Fitting a nanobody around a tyrosine on BUD32

A tyrosine on a helical stretch of the target, just after a proline, offered a binder both a broad aromatic ring and a chance to make hydrogen bonds. The target was BUD32, a subunit of the EKC/KEOPS complex, from the leotiomyceta fungi, and the binder was a nanobody of 123 residues. Every structure and outcome here was computed, and none has been tested at the bench.

The target sequence: MSMTLLGRGANGTVYQLTPFIAVKIARTGPYEEIDHLHEQKVFELLEEQDRIPFLIESFYRTPLSTFLELADEGSVAQHLNRYQERLGPQVLRVTEHLEPLTIRRWMAQLCLAAAGLERIGLTHGDIRPHNMLLDKEWDLKLSDFDRAIGMGEDIPVLTEPFGRRLHDGEDGVSGTYGKSGAHTETFAIGSVFYTLLRGHEPYETERWGRDHDIILMDKFENK

The starting nanobody: QVQLVETGGGLVQAGGSLRLSCVASGGNFDVAVMGWFRQAPGKERDFVAGIIWSNGKTYYQDSVKGRFTISRDNAKNTVYLQMNSLKPEDTAVYYCKAHVPLLTRLNLISRVWGRGTLVTVSS

Here is the predicted structure of the unmutated complex.
Amino acid sequence: MSMTLLGRGANGTVYQLTPFIAVKIARTGPYEEIDHLHEQKVFELLEEQDRIPFLIESFYRTPLSTFLELADEGSVAQHLNRYQERLGPQVLRVTEHLEPLTIRRWMAQLCLAAAGLERIGLTHGDIRPHNMLLDKEWDLKLSDFDRAIGMGEDIPVLTEPFGRRLHDGEDGVSGTYGKSGAHTETFAIGSVFYTLLRGHEPYETERWGRDHDIILMDKFENK
Amino acid sequence: QVQLVETGGGLVQAGGSLRLSCVASGGNFDVAVMGWFRQAPGKERDFVAGIIWSNGKTYYQDSVKGRFTISRDNAKNTVYLQMNSLKPEDTAVYYCKAHVPLLTRLNLISRVWGRGTLVTVSS
């Protein structure tokens, strides 16, 4: 049996094991191994609840391996990337746009997935096109629960522009990501919507060079 | 609210030794992993050593293997870092980090940092 590499994540590397099965194998390291178990605990919690639609499912787990349904069509990010001409981090041109009905369908599915997590007191914490996988029917399979936390808990990390830092005058400590909640998930979903409509992330068409993350953070802080 | 408190930092000459301690306390929790990161001026925070609580397995950055030893006291929720044969390149703020399962409805892991302790190694 040969395994095909599908991708690398923060706490594991994903391989295609069969035409129907992917396996995520934990990265070596004490924190990485524990973060892998954290994601497995999220899958266990989801199994104890009524099924939430449009989430990737795990059906078998060992301490260092998580067995997942295969998302045959890859990620939304991979499909968007095929329609982009780039110079480093800058998108120079969007060559094709997603069909409006496809955008509408995926946004509806994403909202249903996020609402389901909210009902059980969770945030996904990492909603973005890279984690929006697609099955062979092109239905959403929201994935990667590494950052899932209980609502109201401090957010240790977010990925801009799908999250933002607090600024002076907001509740919380300026420069941190604040507390998770419906508002942080809604912000991420809005950034996904922009990305699907425009074919690129917010501000990606601007020439920022090595200061990209600093400039992006500044633009969000002024909103 | 789990808190981590580091002690044992200070000034030492090259070739010397220090022992750092980190105590986890506060709230109702278990420990899954504890360990040490360090941040030298102008650099990113880097992993140094870690220990998995359930089985005692230890991990080290290559540059400290053979010189640093991580150990624990399970009863006190304490991790130690014995640093021998110290070099000026080891100068950094040393941070304790823990991932702790919270005993709450969701039973998810909380990720906690200490405030850090300064280690200065003079030539």

Numbering ran sequentially along each chain and followed no antibody scheme. The tyrosine was the target's Y31. In the starting model, the binder surrounded it with V33 and G35 from CDR1, F37 and F47 from the framework, and K97 and H99 from CDR3. CDR2 lay against the target's P30 and E33, while the rest of CDR3 reached toward its D35, H38 and I120. A script made swaps in the binder, and each candidate was compared with the reference, meaning the best design so far.

The first candidate combined H99L and L106E in CDR3 and was predicted to bind far worse. H99 had rested against the target's Y31 and I34 and hydrogen-bonded to its D35, a bond that a leucine side chain cannot make. L106 had grazed a mostly nonpolar patch around the target's L45 and L122, an unlikely home for a charge. No reliable pose emerged, so both explanations were inferences.

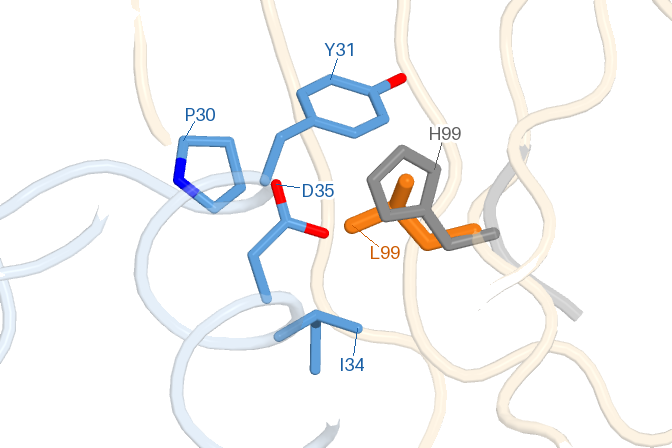
H99L, laid onto the earlier design's pose, near the target's Y31, I34 and D35, with the old side chain gray, the new one orange and target residues blue. These views use one predicted model apiece and draw its polar contacts as dashes; some don't hold up in repeat predictions, and the text doesn't count them.

With A32W, Y59N and L102K, the predicted effect was strongly negative, and the binder could not be placed with confidence. Its Y59, in CDR2, had covered the target's G29 and P30 and hydrogen-bonded to E33; asparagine has neither the ring nor the reach. Tryptophan may also have been too bulky where A32 met the target's I34. L102 had only brushed the target's E153.

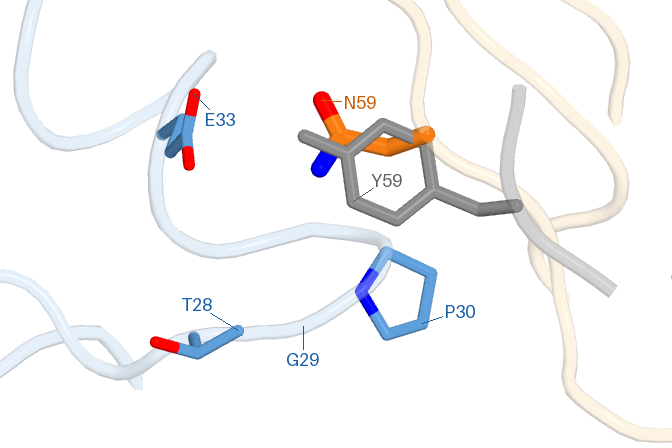
Y59N beside the target's T28, G29, P30 and E33.

A32W appeared again with L102T and L108S, and this candidate ranked far lower, also without a dependable pose. The binder's L108 had lain against the target's H38, K41 and I149, and a small polar serine would cover little of that surface. The tryptophan was again a suspect, but it was never tested alone.

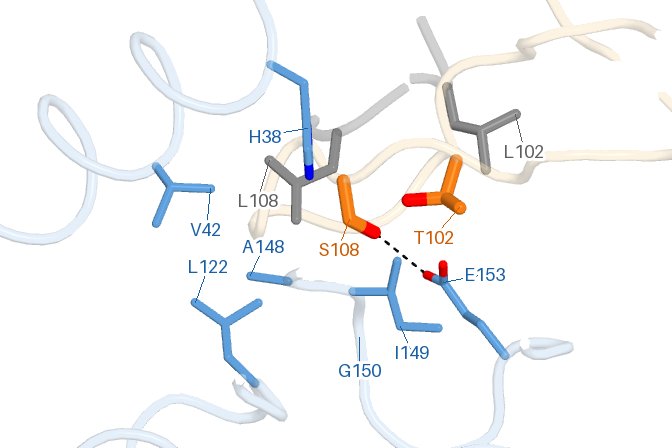
L108S and L102T, with target residues including H38, I149 and E153.

Next came H99W, L106T and I109H, which together were predicted to bind much more weakly. Tryptophan may not have fitted histidine's place between the target's Y31 and D35. I109 had leaned on the target's H38 and made a backbone hydrogen bond with it, an arrangement a more polar ring might disturb. With the pose uncertain, the cause stayed open.

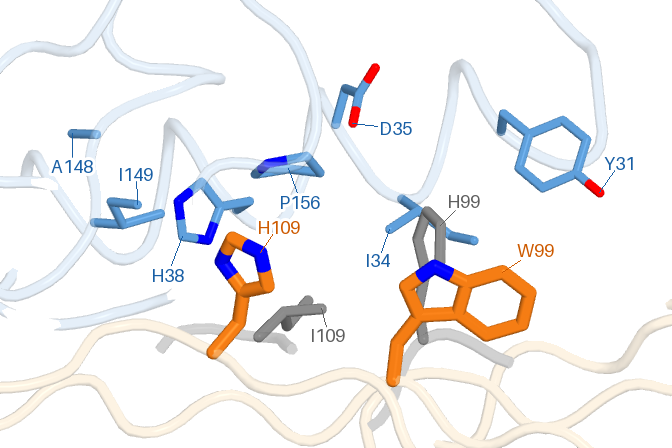
I109H and H99W among the target's Y31, I34, D35 and H38.

V33A with T58E left predicted binding essentially unchanged, and the starting design remained the reference. Alanine kept valine's contacts with the target's P30 and Y31 but no longer reached I34. Elsewhere, the binder's I52 gained contact with the target's E33, Y59 with T28, and I109 with I34, perhaps offsetting the loss. Position 58, in CDR2, made no lasting contact with either side chain.

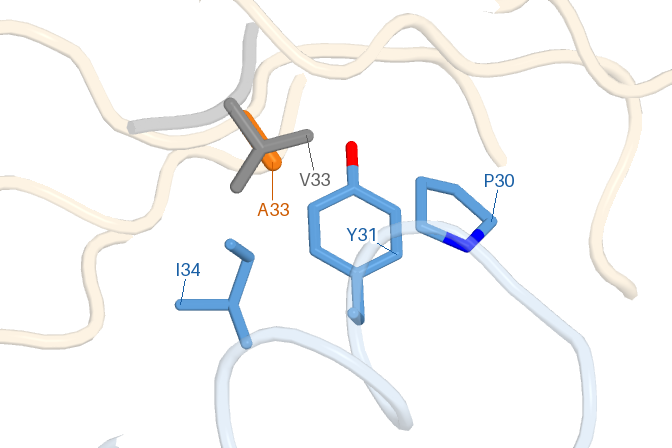
V33A facing the target's P30, Y31 and I34.

Pairing T58E with T104N gave a candidate predicted to bind better, and it became the reference, carrying both swaps forward. E58 still stood clear of the target. In CDR3, T104 had made no steady contact, and the asparagine replacing it only skimmed the target's E153. So faint a touch did not explain the gain.

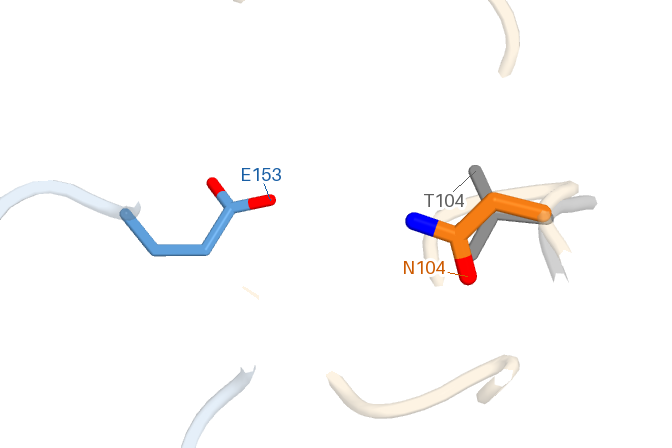
T104N near the target's E153.

On this new reference, V33I and L106T were predicted to bind more weakly. Isoleucine touched the same target residues as valine had: P30, Y31 and I34. Threonine pressed on the target's L45 but gave up leucine's light contacts with the surrounding patch. Although the binder's H99 gained contact with the target's I34, and R111 with H38, its Y59 lost G29 and E33, including the hydrogen bond. One possible reading was that extra bulk at position 33 nudged CDR2 away.

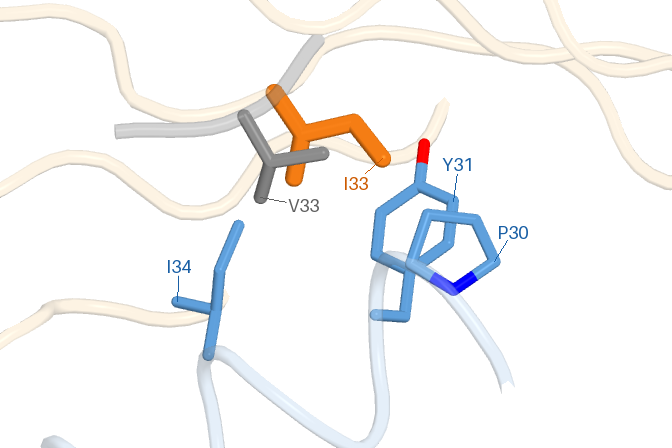
V33I against the target's P30, Y31 and I34.

The candidate with Y59W and R111Y ranked far below the reference and had no trustworthy pose. Tryptophan offered a ring but lacked the hydroxyl suited to bonding with the target's E33. In CDR3, R111 had formed a salt bridge with the target's D35, hydrogen-bonded to the backbone of D146 and rested on P156. A neutral tyrosine could not supply that charge pairing.

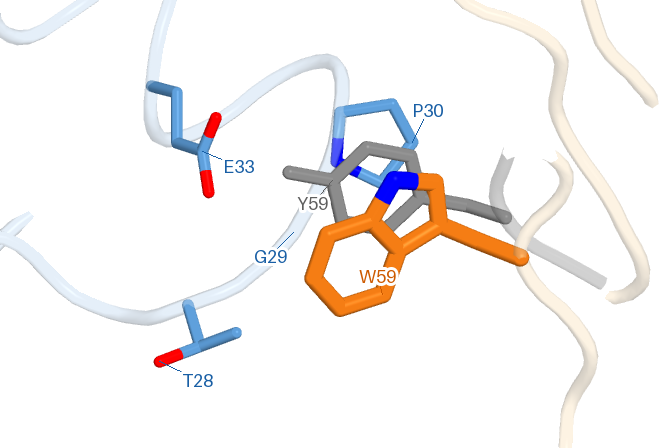
Y59W alongside the target's T28, G29, P30 and E33.

For A98V plus L108N, the predicted effect was again heavily negative, with no clear placement of the binder. In the reference, L108 spread across the target's H38, K41, V42, L45 and I149. Asparagine, like serine earlier, put a polar group on this largely greasy surface, which plausibly hurt. Valine might also have crowded position 98, where alanine had just grazed the target's Y31.

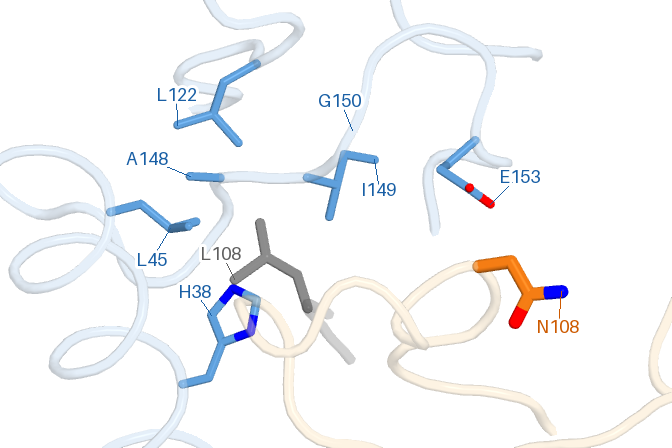
L108N, laid onto the earlier design's pose, near the target's H38, L45 and I149.

V33A returned alongside P101R and S110Q, and the result was predicted to bind more tightly. It became the reference, with all three swaps kept. As before, A33 held the target's P30 and Y31 and let go of I34, while the binder's I52 reached E33 and Y59 reached T28. Its H99 also picked up the target's I34. Positions 101 and 110 made no steady contact before or after, though replacing a proline may have changed how CDR3 bent. Since V33A had been part of a neutral pair earlier, it could not take the credit alone.

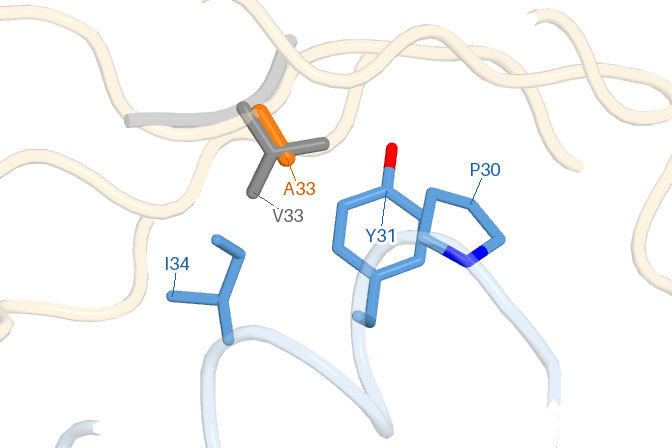
V33A next to the target's P30, Y31 and I34.

A candidate carrying G50N, I52Q and L102I ranked lower. In CDR2, N50 and Q52 each hydrogen-bonded to the backbone of the target's P30, and N50 lay against P30 and Y31, where glycine had hardly made contact. But I52's packing on the target's P30 and E33 disappeared. The binder's A33 also lost P30, Y59 lost T28, and G35 lost its backbone hydrogen bond to Y31. I102 merely brushed the target's E153, as leucine had. The new bonds seemed to have come at the cost of a close fit.

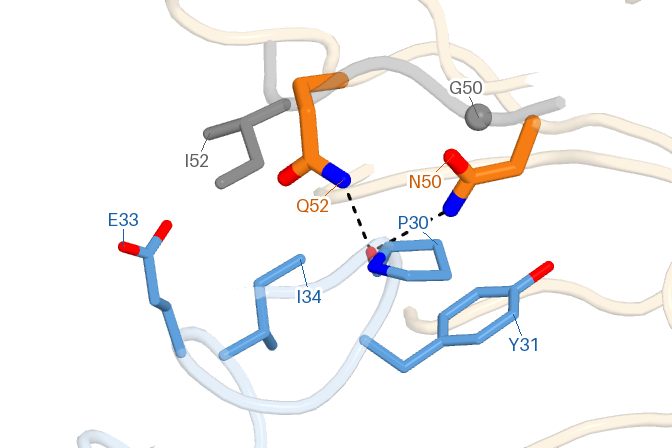
I52Q and G50N around the target's P30, Y31 and E33.

H99R, L106Q and R111Y together were predicted to bind far worse. R99 kept histidine's contacts with the target's Y31 and I34 and formed a salt bridge with D35, while Y111 lay on P156 and V157 without arginine's links to D35 and D146. Q106 traded packing on the target's L45 and L122 for hydrogen bonds to the backbone of I120 and G121. Meanwhile the binder's R105 lost its own bond to I120, and A33 lost Y31. Apparently the new polar contacts did not make up for those losses.

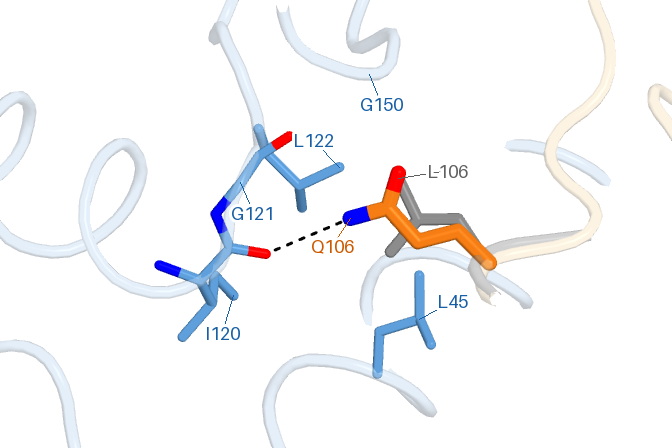
L106Q by the target's L45, I120, G121 and L122.

Swapping out two CDR3 arginines, with R105L and R111S, had a negative predicted effect. L105 lost the hydrogen bond to the backbone of the target's I120 and found no steady contact. S111 only grazed the target's P156, leaving D35 and D146 behind, and the binder's L106 slipped off L122. Arginine's reach and hydrogen-bonding ability probably mattered, though the two positions could not be separated.

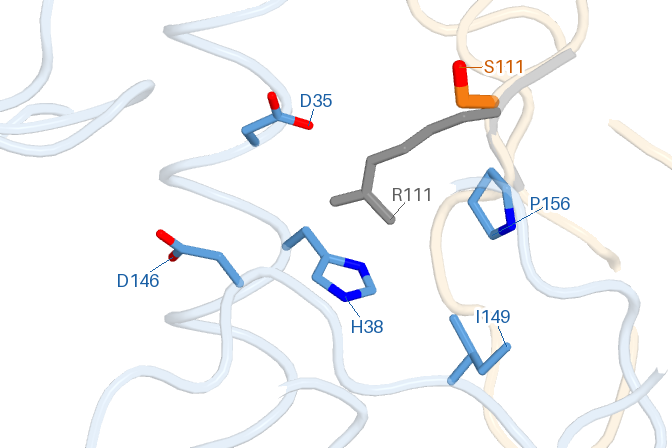
R111S near the target's D35, D146 and P156.

A33P, N104D and L106I made a candidate that ranked much lower and yielded no convincing pose. Proline could have strained CDR1 beside the target's P30 and Y31, and aspartate brought a negative charge near its E153. Isoleucine stayed nonpolar but branches closer to the backbone, which may have spoiled the fit on the target's L45 and L122.

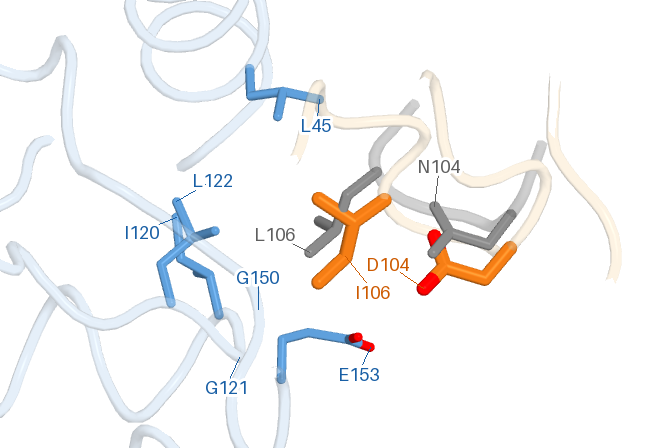
L106I and N104D, with the target's L45, L122 and E153.

The best design overall therefore carried V33A, T58E, P101R, T104N and S110Q. It ranked far higher than the start and had a confidently predicted interface, although of its changed residues only A33 made firm contact with the target.

Its sequence: QVQLVETGGGLVQAGGSLRLSCVASGGNFDVAAMGWFRQAPGKERDFVAGIIWSNGKEYYQDSVKGRFTISRDNAKNTVYLQMNSLKPEDTAVYYCKAHVRLLNRLNLIQRVWGRGTLVTVSS

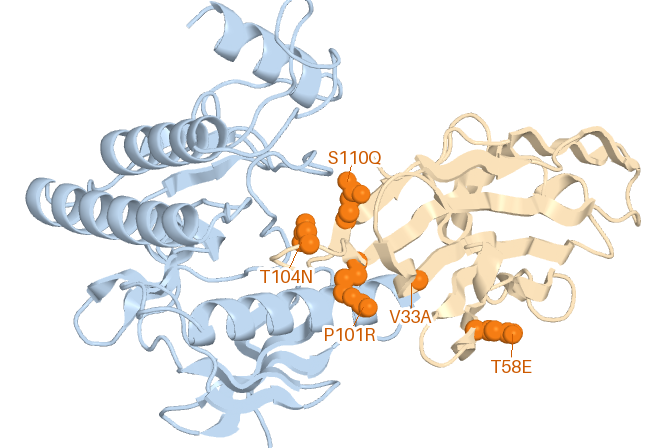
The whole final complex, with the target pale blue, the binder pale orange and the side chains that differ from the start as orange spheres.

For this target, the predictions favored a close fit around P30 and Y31: the binder's aromatic F37 and F47, a small residue at 33, glycine at 50, nonpolar I52, and the backbone hydrogen bonds involving G35 and K97. They favored tyrosine at 59 for the target's E33, histidine at 99 and arginine at 111 for its D35, and arginine at 105 for the backbone of its I120. Along the target's H38, L45 and L122, they favored the binder's nonpolar L106, L108 and I109.

Because swaps always came in groups, these preferences remained inferences. The predictions argued against bulk at binder position 32, polar residues at 106 and 108, removing the arginines at 105 and 111, and adding hydrogen bonds at the expense of existing packing.